Side-chain replacements in an antibody Fv designed against a bacterial core-binding domain

The target was a bacterial core-binding (CB) domain-containing protein, possibly one domain of a longer chain. Its site was a largely helical surface of hydrophobic side chains bordered by acidic ones.

Target sequence: MNERTLKEYHLEWEDFNIYAKHILNKNIKEIEEEDIILYSEVLELMGFSKRSIRTKLTRIRNIMKEQRS

Starting Fv sequence: VH: QVQLVQSGGEVKKPGASVKVSCKASGYTSTNNRISWVRQAPGQGLEWMGWIDPDSGETNYEQKFQGRVTMTTDTSTGTAYMELRSLTSDDTAVYYCARAPDGPGPFSDYTGMGVWGQGTTVTVSS VL: DIQLTQSPDSLAVSLGERATINCKSSQSRRFRRAREFFIAWYQQKPGQPPKLLIYWISNRASGVPDRFSGSGSGTDFTLTISSLQAEDVAVYYCQQITYGQNTFGGGTKVDIK

Residues were numbered sequentially along each chain, not by an antibody convention. All structures and binding changes described here were computed predictions, not observations. Each round was built on the best design so far and compared with it.

Round 1 combined heavy-chain Gly104 to Asp, heavy-chain Tyr109 to Ser and light-chain Trp56 to Tyr, which our model estimated greatly diminished binding. No reliable pose emerged. Originally, Gly104 had grazed target Asp15, Tyr109 had packed against target Met46 and hydrogen-bonded to its backbone, and Trp56 had covered target His22 and Ile23. Charge repulsion and smaller side chains were plausible, inseparable causes.

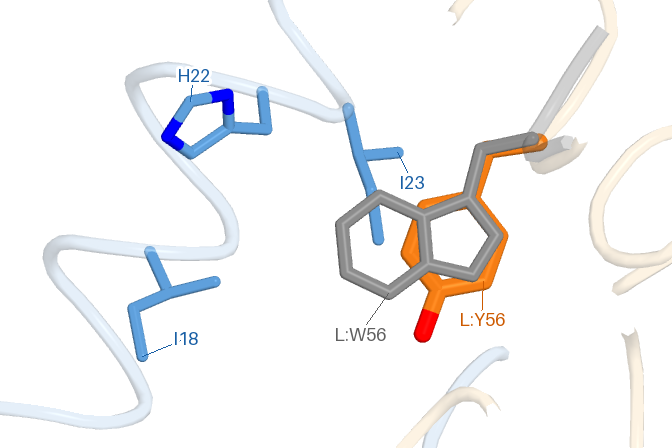
Light-chain Trp56 to Tyr, overlaid on the earlier pose near target Ile18, His22 and Ile23, with the old side chain gray, the new one orange and target residues blue. Throughout, dashed lines are the polar contacts of just the one model drawn; the text goes by what most predictions agree on, which may be fewer bonds.

In round 2, heavy-chain Gly104 to Tyr, heavy-chain Tyr109 to Ala and light-chain Phe37 to Gly were together predicted to be highly detrimental. The variant could not be placed with confidence. Phe37, in CDR-L1, had rested on target Ile23, Leu38 and Val42, a hydrophobic patch that glycine had no side chain to cover.

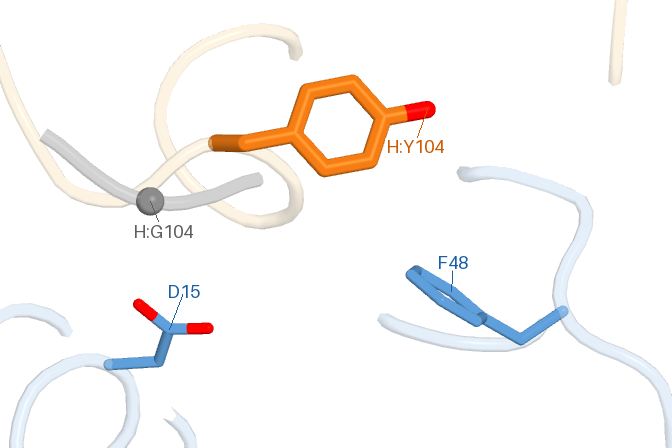
Heavy-chain Gly104 to Tyr, with target Asp15 and Phe48.

With heavy-chain Tyr109 to Asp alone in round 3, binding was expected to be far poorer. The pose was again uncertain. A carboxylate probably made a poor substitute for a ring lying against nonpolar target Met46, especially on an acidic target.

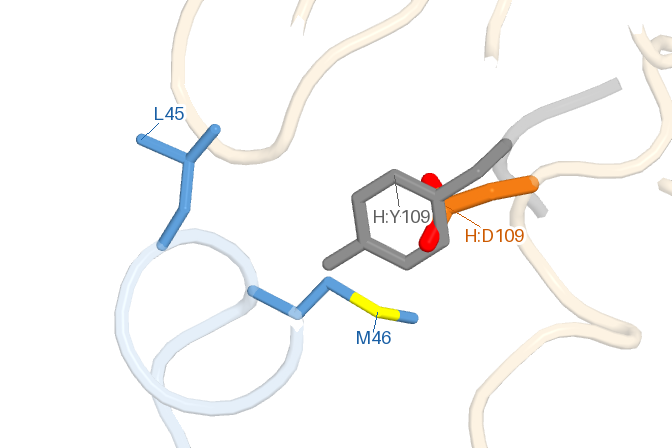
Heavy-chain Tyr109 to Asp, with target Leu45 and Met46.

The round 4 variant, with light-chain Arg33 to Lys, Ala34 to Tyr and Tyr99 to Phe, was predicted to bind much more weakly. No dependable pose was found. Arg33 had contacted target Leu38 and Glu41, Ala34 target Glu41 and Val42, and Tyr99 target Leu45, Met46 and Gly47. Tyrosine may have been too bulky for the alanine's position, although this was not tested separately.

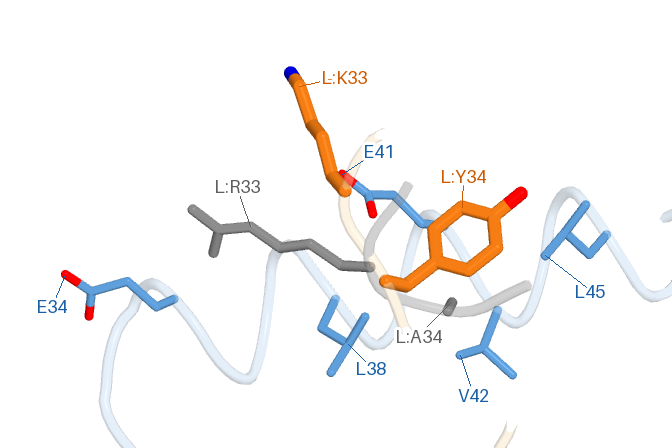
Light-chain Ala34 to Tyr and Arg33 to Lys, with target Leu38, Glu41, Val42 and Leu45.

For round 5, heavy-chain Phe106 to Ser with light-chain Arg33 to Pro and Phe38 to Tyr, the model indicated severely impaired binding. The arrangement of the complex was unresolved. Phe106, in CDR-H3, had reached target Asp15, Ile18, Ile23, Tyr39 and Met46, while Phe38 had lain against target Val42, Leu45 and Met46. Hydroxyls may have suited these mostly nonpolar surroundings poorly, and proline could have distorted CDR-L1.

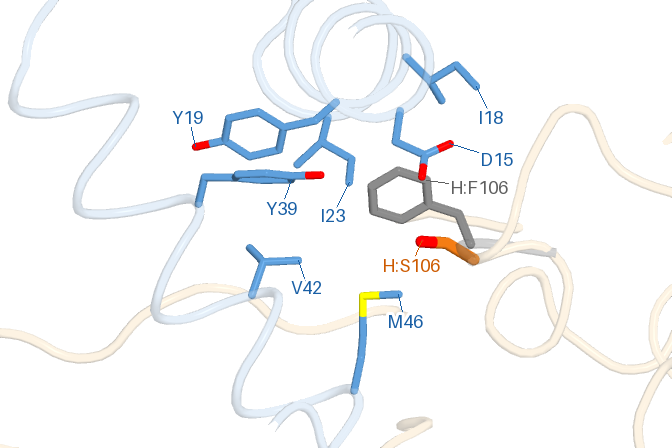
Heavy-chain Phe106 to Ser, overlaid on the earlier pose near target Asp15, Ile18, Ile23 and Met46.

Round 6 introduced heavy-chain Phe106 to Tyr, heavy-chain Tyr109 to Ser and light-chain Thr98 to Gln, with an estimated decrease in binding. The pose shifted. Tyr106 gained a backbone hydrogen bond to target Asp15 but left Tyr39 and Met46. Ser109 still touched target Met46 without the hydrogen bond, and Gln98 pressed more closely on target Leu45. Light-chain Phe37 lost target Leu38 and Val42, so the new contacts apparently failed to offset lost hydrophobic packing.

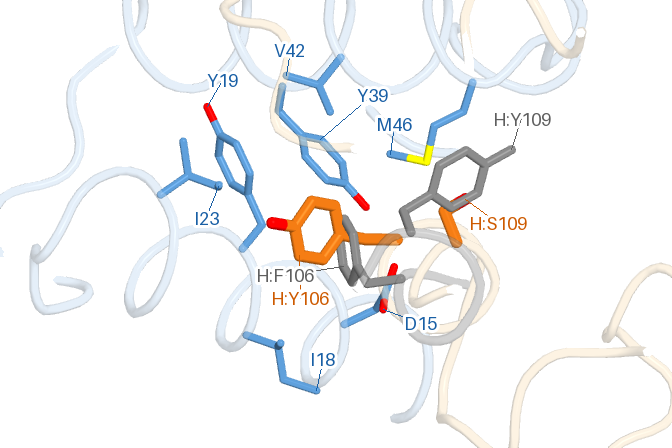
Heavy-chain Phe106 to Tyr and Tyr109 to Ser, with target Asp15, Ile18, Tyr19 and Met46.

In round 7, light-chain Phe31 to Leu was predicted to be roughly neutral. Leucine kept the contact with target Leu45 and exchanged Glu44 for Glu41, while the salt bridge from light-chain Arg30 to target Glu44 disappeared. Neither the ring nor that bridge seemed essential. The starting Fv remained the best design so far.

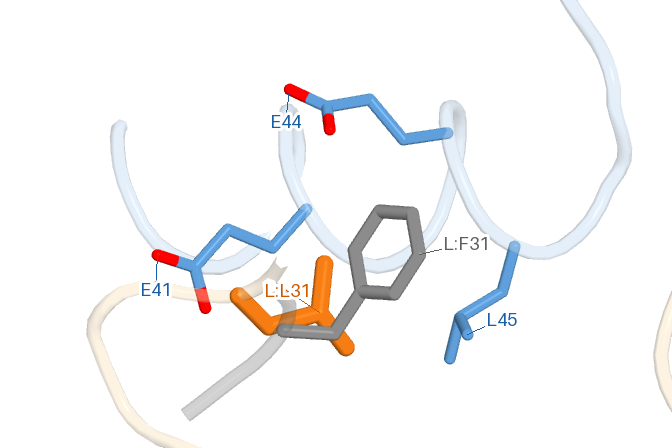
Light-chain Phe31 to Leu, with target Glu41, Glu44 and Leu45.

With heavy-chain Phe106 to Ile in round 8, binding was expected to be better. Isoleucine gave up target Ile23 and Tyr39, kept Asp15, Ile18 and Met46, and added a backbone hydrogen bond to Asp15. Light-chain Asn59 also gained a hydrogen bond to the backbone of target His22. A compact hydrophobic side chain may have let the loops settle more favorably. The replacement was carried forward.

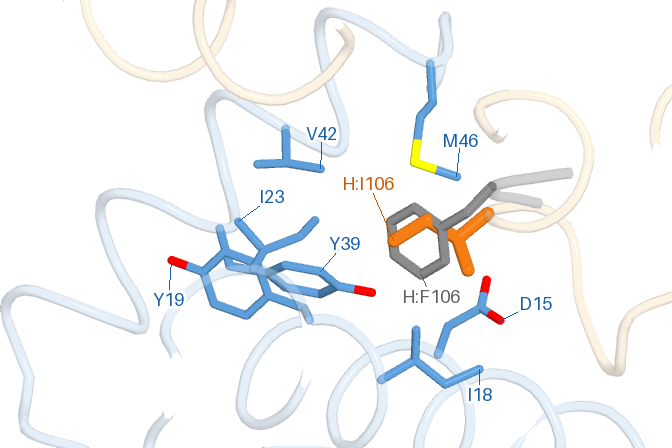
Heavy-chain Phe106 to Ile, with target Asp15, Ile18, Ile23, Tyr39 and Met46.

The round 9 variant, with heavy-chain Tyr109 to Lys and light-chain Phe37 to Leu and Phe38 to Leu, was predicted to bind far more weakly. It adopted a different pose, in which Lys109 and Leu37 had no stable target contact and Leu38 kept target Val42 but lost Met46. Removing these rings together probably left too little surface to anchor the Fv.

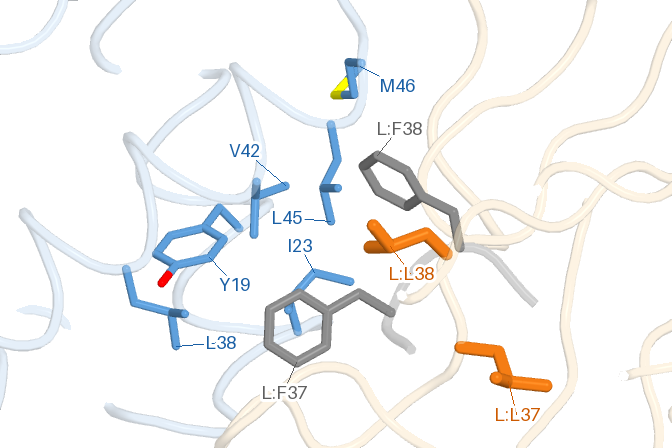
Light-chain Phe37 to Leu and Phe38 to Leu, with target Ile23, Leu38, Val42 and Met46.

For round 10, heavy-chain Pro105 to Trp and Tyr109 to Phe with light-chain Arg30 to Lys, the model indicated improved binding. Whereas proline had touched only target Phe48, tryptophan also packed against Asp15, Tyr39, Val42, Leu43 and Met46 and hydrogen-bonded to Asp15 and Tyr39. Phe109 stayed on target Met46 without a hydrogen bond, and Lys30 lost the salt bridge to target Glu44. The tryptophan's contacts offered a plausible explanation, but its contribution was not isolated. All three replacements were kept.

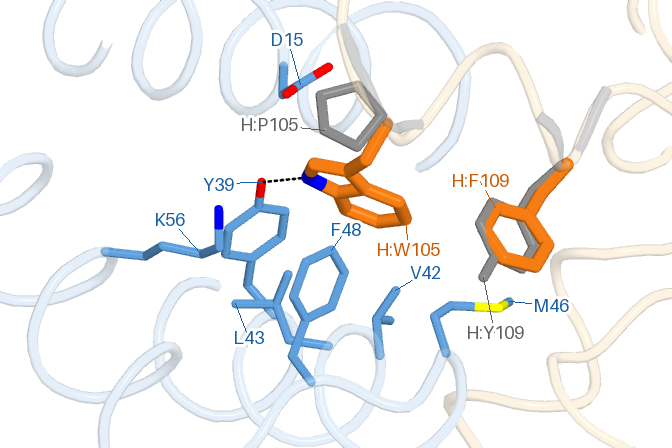
Heavy-chain Pro105 to Trp and Tyr109 to Phe, with target Asp15, Tyr39, Met46 and Phe48.

Round 11 tested heavy-chain Gly102 to Tyr, which our model estimated diminished binding. Neither residue contacted the target steadily, so the effect was presumably indirect. Heavy-chain Trp105 lost packing against target Tyr39, and heavy-chain Ile106 exchanged target Tyr19 for Met46, suggesting an adjustment of CDR-H3.

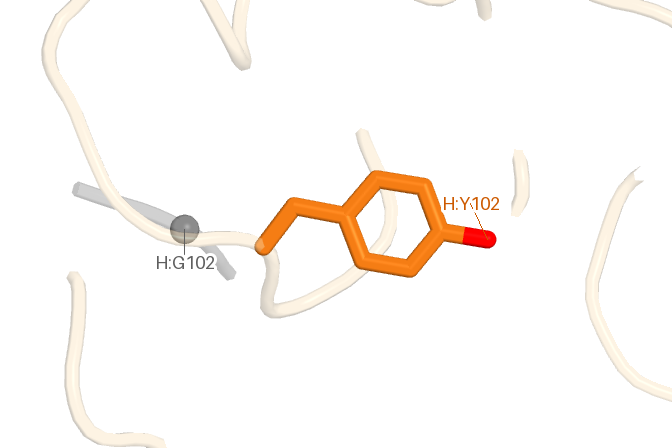
Heavy-chain Gly102 to Tyr, with no target residue near enough to be drawn.

In round 12, light-chain Ala34 to Val, Phe37 to Leu and Asn59 to Leu were jointly predicted to be strongly detrimental. Valine added contacts with target Leu38 and Leu45, but Leu37 lost target Leu38, and Leu59 could not reproduce asparagine's hydrogen bonds to target His22. Heavy-chain Trp105 also lost packing against target Tyr39 and Leu43. These losses appeared to outweigh the added packing.

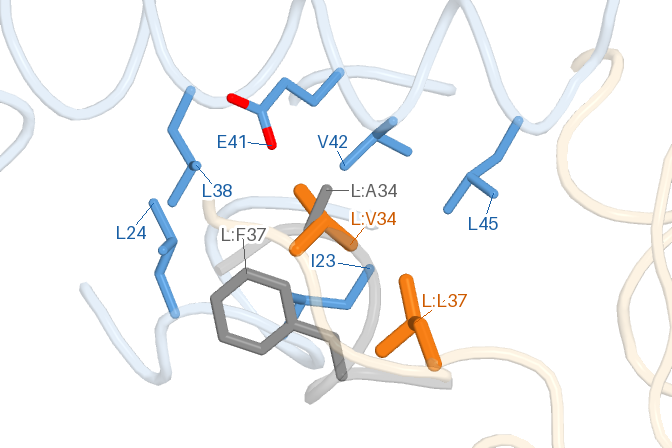
Light-chain Ala34 to Val and Phe37 to Leu, with target Ile23, Leu38, Glu41 and Val42.

With heavy-chain Ile106 to Pro and light-chain Asn59 to Thr and Tyr99 to Phe in round 13, binding was expected to be much poorer. Proline lost target Tyr19 and Ile23, and neighboring Trp105 lost its backbone hydrogen bond to target Asp15. Thr59 only brushed target His22. Phe99 kept target Met46 and Gly47 and formed a backbone hydrogen bond with Leu45, making the other replacements likelier causes.

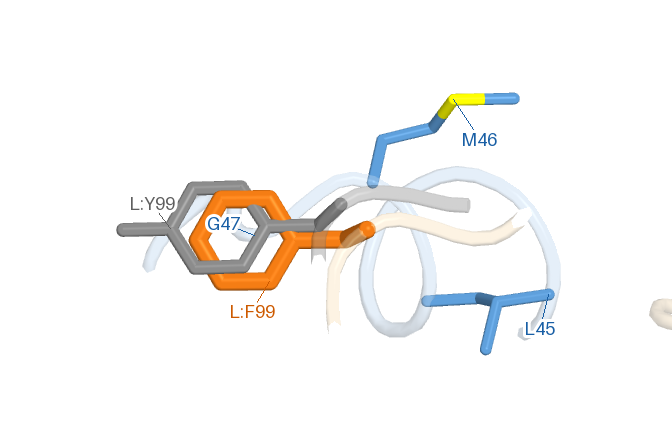
Light-chain Tyr99 to Phe, with target Leu45, Met46 and Gly47.

The round 14 variant, heavy-chain Ser107 to Tyr, was predicted to bind about as well as the best design so far. Unlike serine, tyrosine reached target Ile18. Backbone hydrogen bonds between heavy-chain Trp105 and target Asp15, and between light-chain Asn59 and target His22, were lost, perhaps cancelling the gain. The replacement was not adopted.

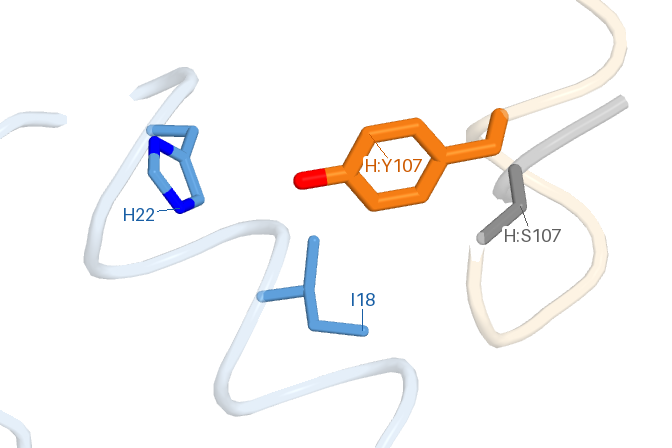
Heavy-chain Ser107 to Tyr, with target Ile18 and His22.

For round 15, heavy-chain Gly102 to Tyr, Trp105 to Ser and Ser107 to Tyr, the model indicated improved binding. Ser105 kept only a backbone hydrogen bond to target Asp15, Tyr107 packed against target Ile18, and Tyr102 remained without steady contact. Heavy-chain Ile106 regained target Met46, and light-chain Arg32 engaged target Glu41 and Glu44. The contacts did not readily explain a gain after so much tryptophan packing was lost. Since neither tyrosine had helped alone, their effects may have depended on the rest of the loop. All three replacements were kept.

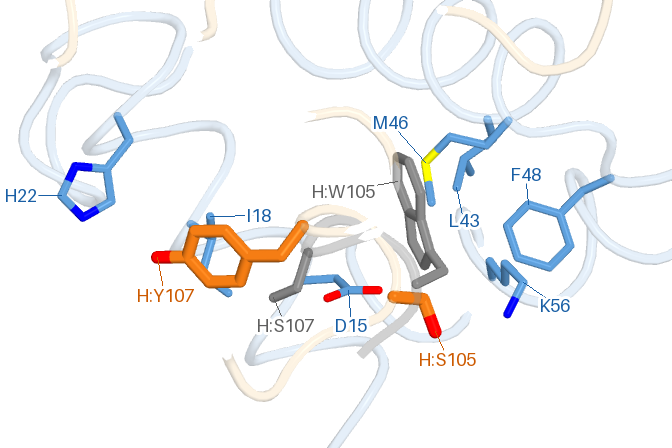
Heavy-chain Trp105 to Ser and Ser107 to Tyr, with target Asp15, Ile18, Met46 and Phe48.

This variant was the best overall, with a confidently modelled interface and far better predicted binding than the starting Fv. It carried heavy-chain Tyr102, Ser105, Ile106, Tyr107 and Phe109, and light-chain Lys30.

Final Fv sequence: VH: QVQLVQSGGEVKKPGASVKVSCKASGYTSTNNRISWVRQAPGQGLEWMGWIDPDSGETNYEQKFQGRVTMTTDTSTGTAYMELRSLTSDDTAVYYCARAPDYPGSIYDFTGMGVWGQGTTVTVSS VL: DIQLTQSPDSLAVSLGERATINCKSSQSRKFRRAREFFIAWYQQKPGQPPKLLIYWISNRASGVPDRFSGSGSGTDFTLTISSLQAEDVAVYYCQQITYGQNTFGGGTKVDIK

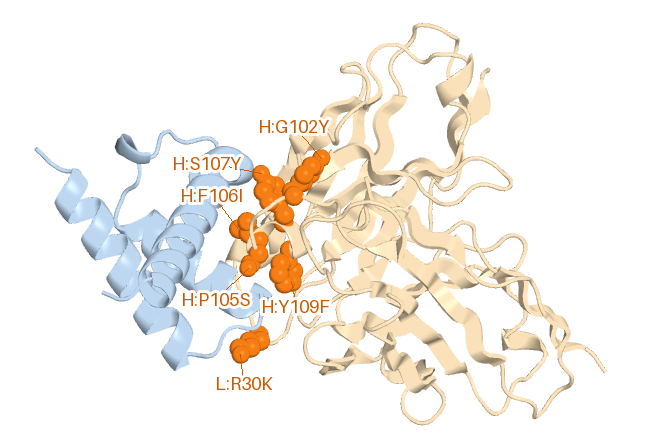
The final complex, with the target pale blue, the Fv pale orange and side chains differing from the start as orange spheres.

The predictions favored hydrophobic coverage of target Ile18, Ile23, Leu38, Val42, Leu45 and Met46, bordered by polar contacts. In the heavy chain, they favored isoleucine at 106, an aromatic ring at 109 with or without a hydroxyl, and backbone hydrogen bonds from 105 and 106 to target Asp15. Position 105 accepted tryptophan or serine in different loop contexts. In the light chain, the best design retained Phe37, Phe38, Trp56 and Tyr99 for packing, small Ala34 against target Glu41 and Val42, Asn59 for hydrogen bonding to target His22, and basic Lys30 and Arg32 for salt bridges to target Glu44.

The predictions most directly disfavored aspartate at heavy-chain 109. On evidence from combined replacements only, they also argued against other non-aromatic residues there, serine, tyrosine or proline at heavy-chain 106, replacing heavy-chain Gly104, enlarging light-chain Ala34, shrinking light-chain Phe37 and removing the amide of light-chain Asn59.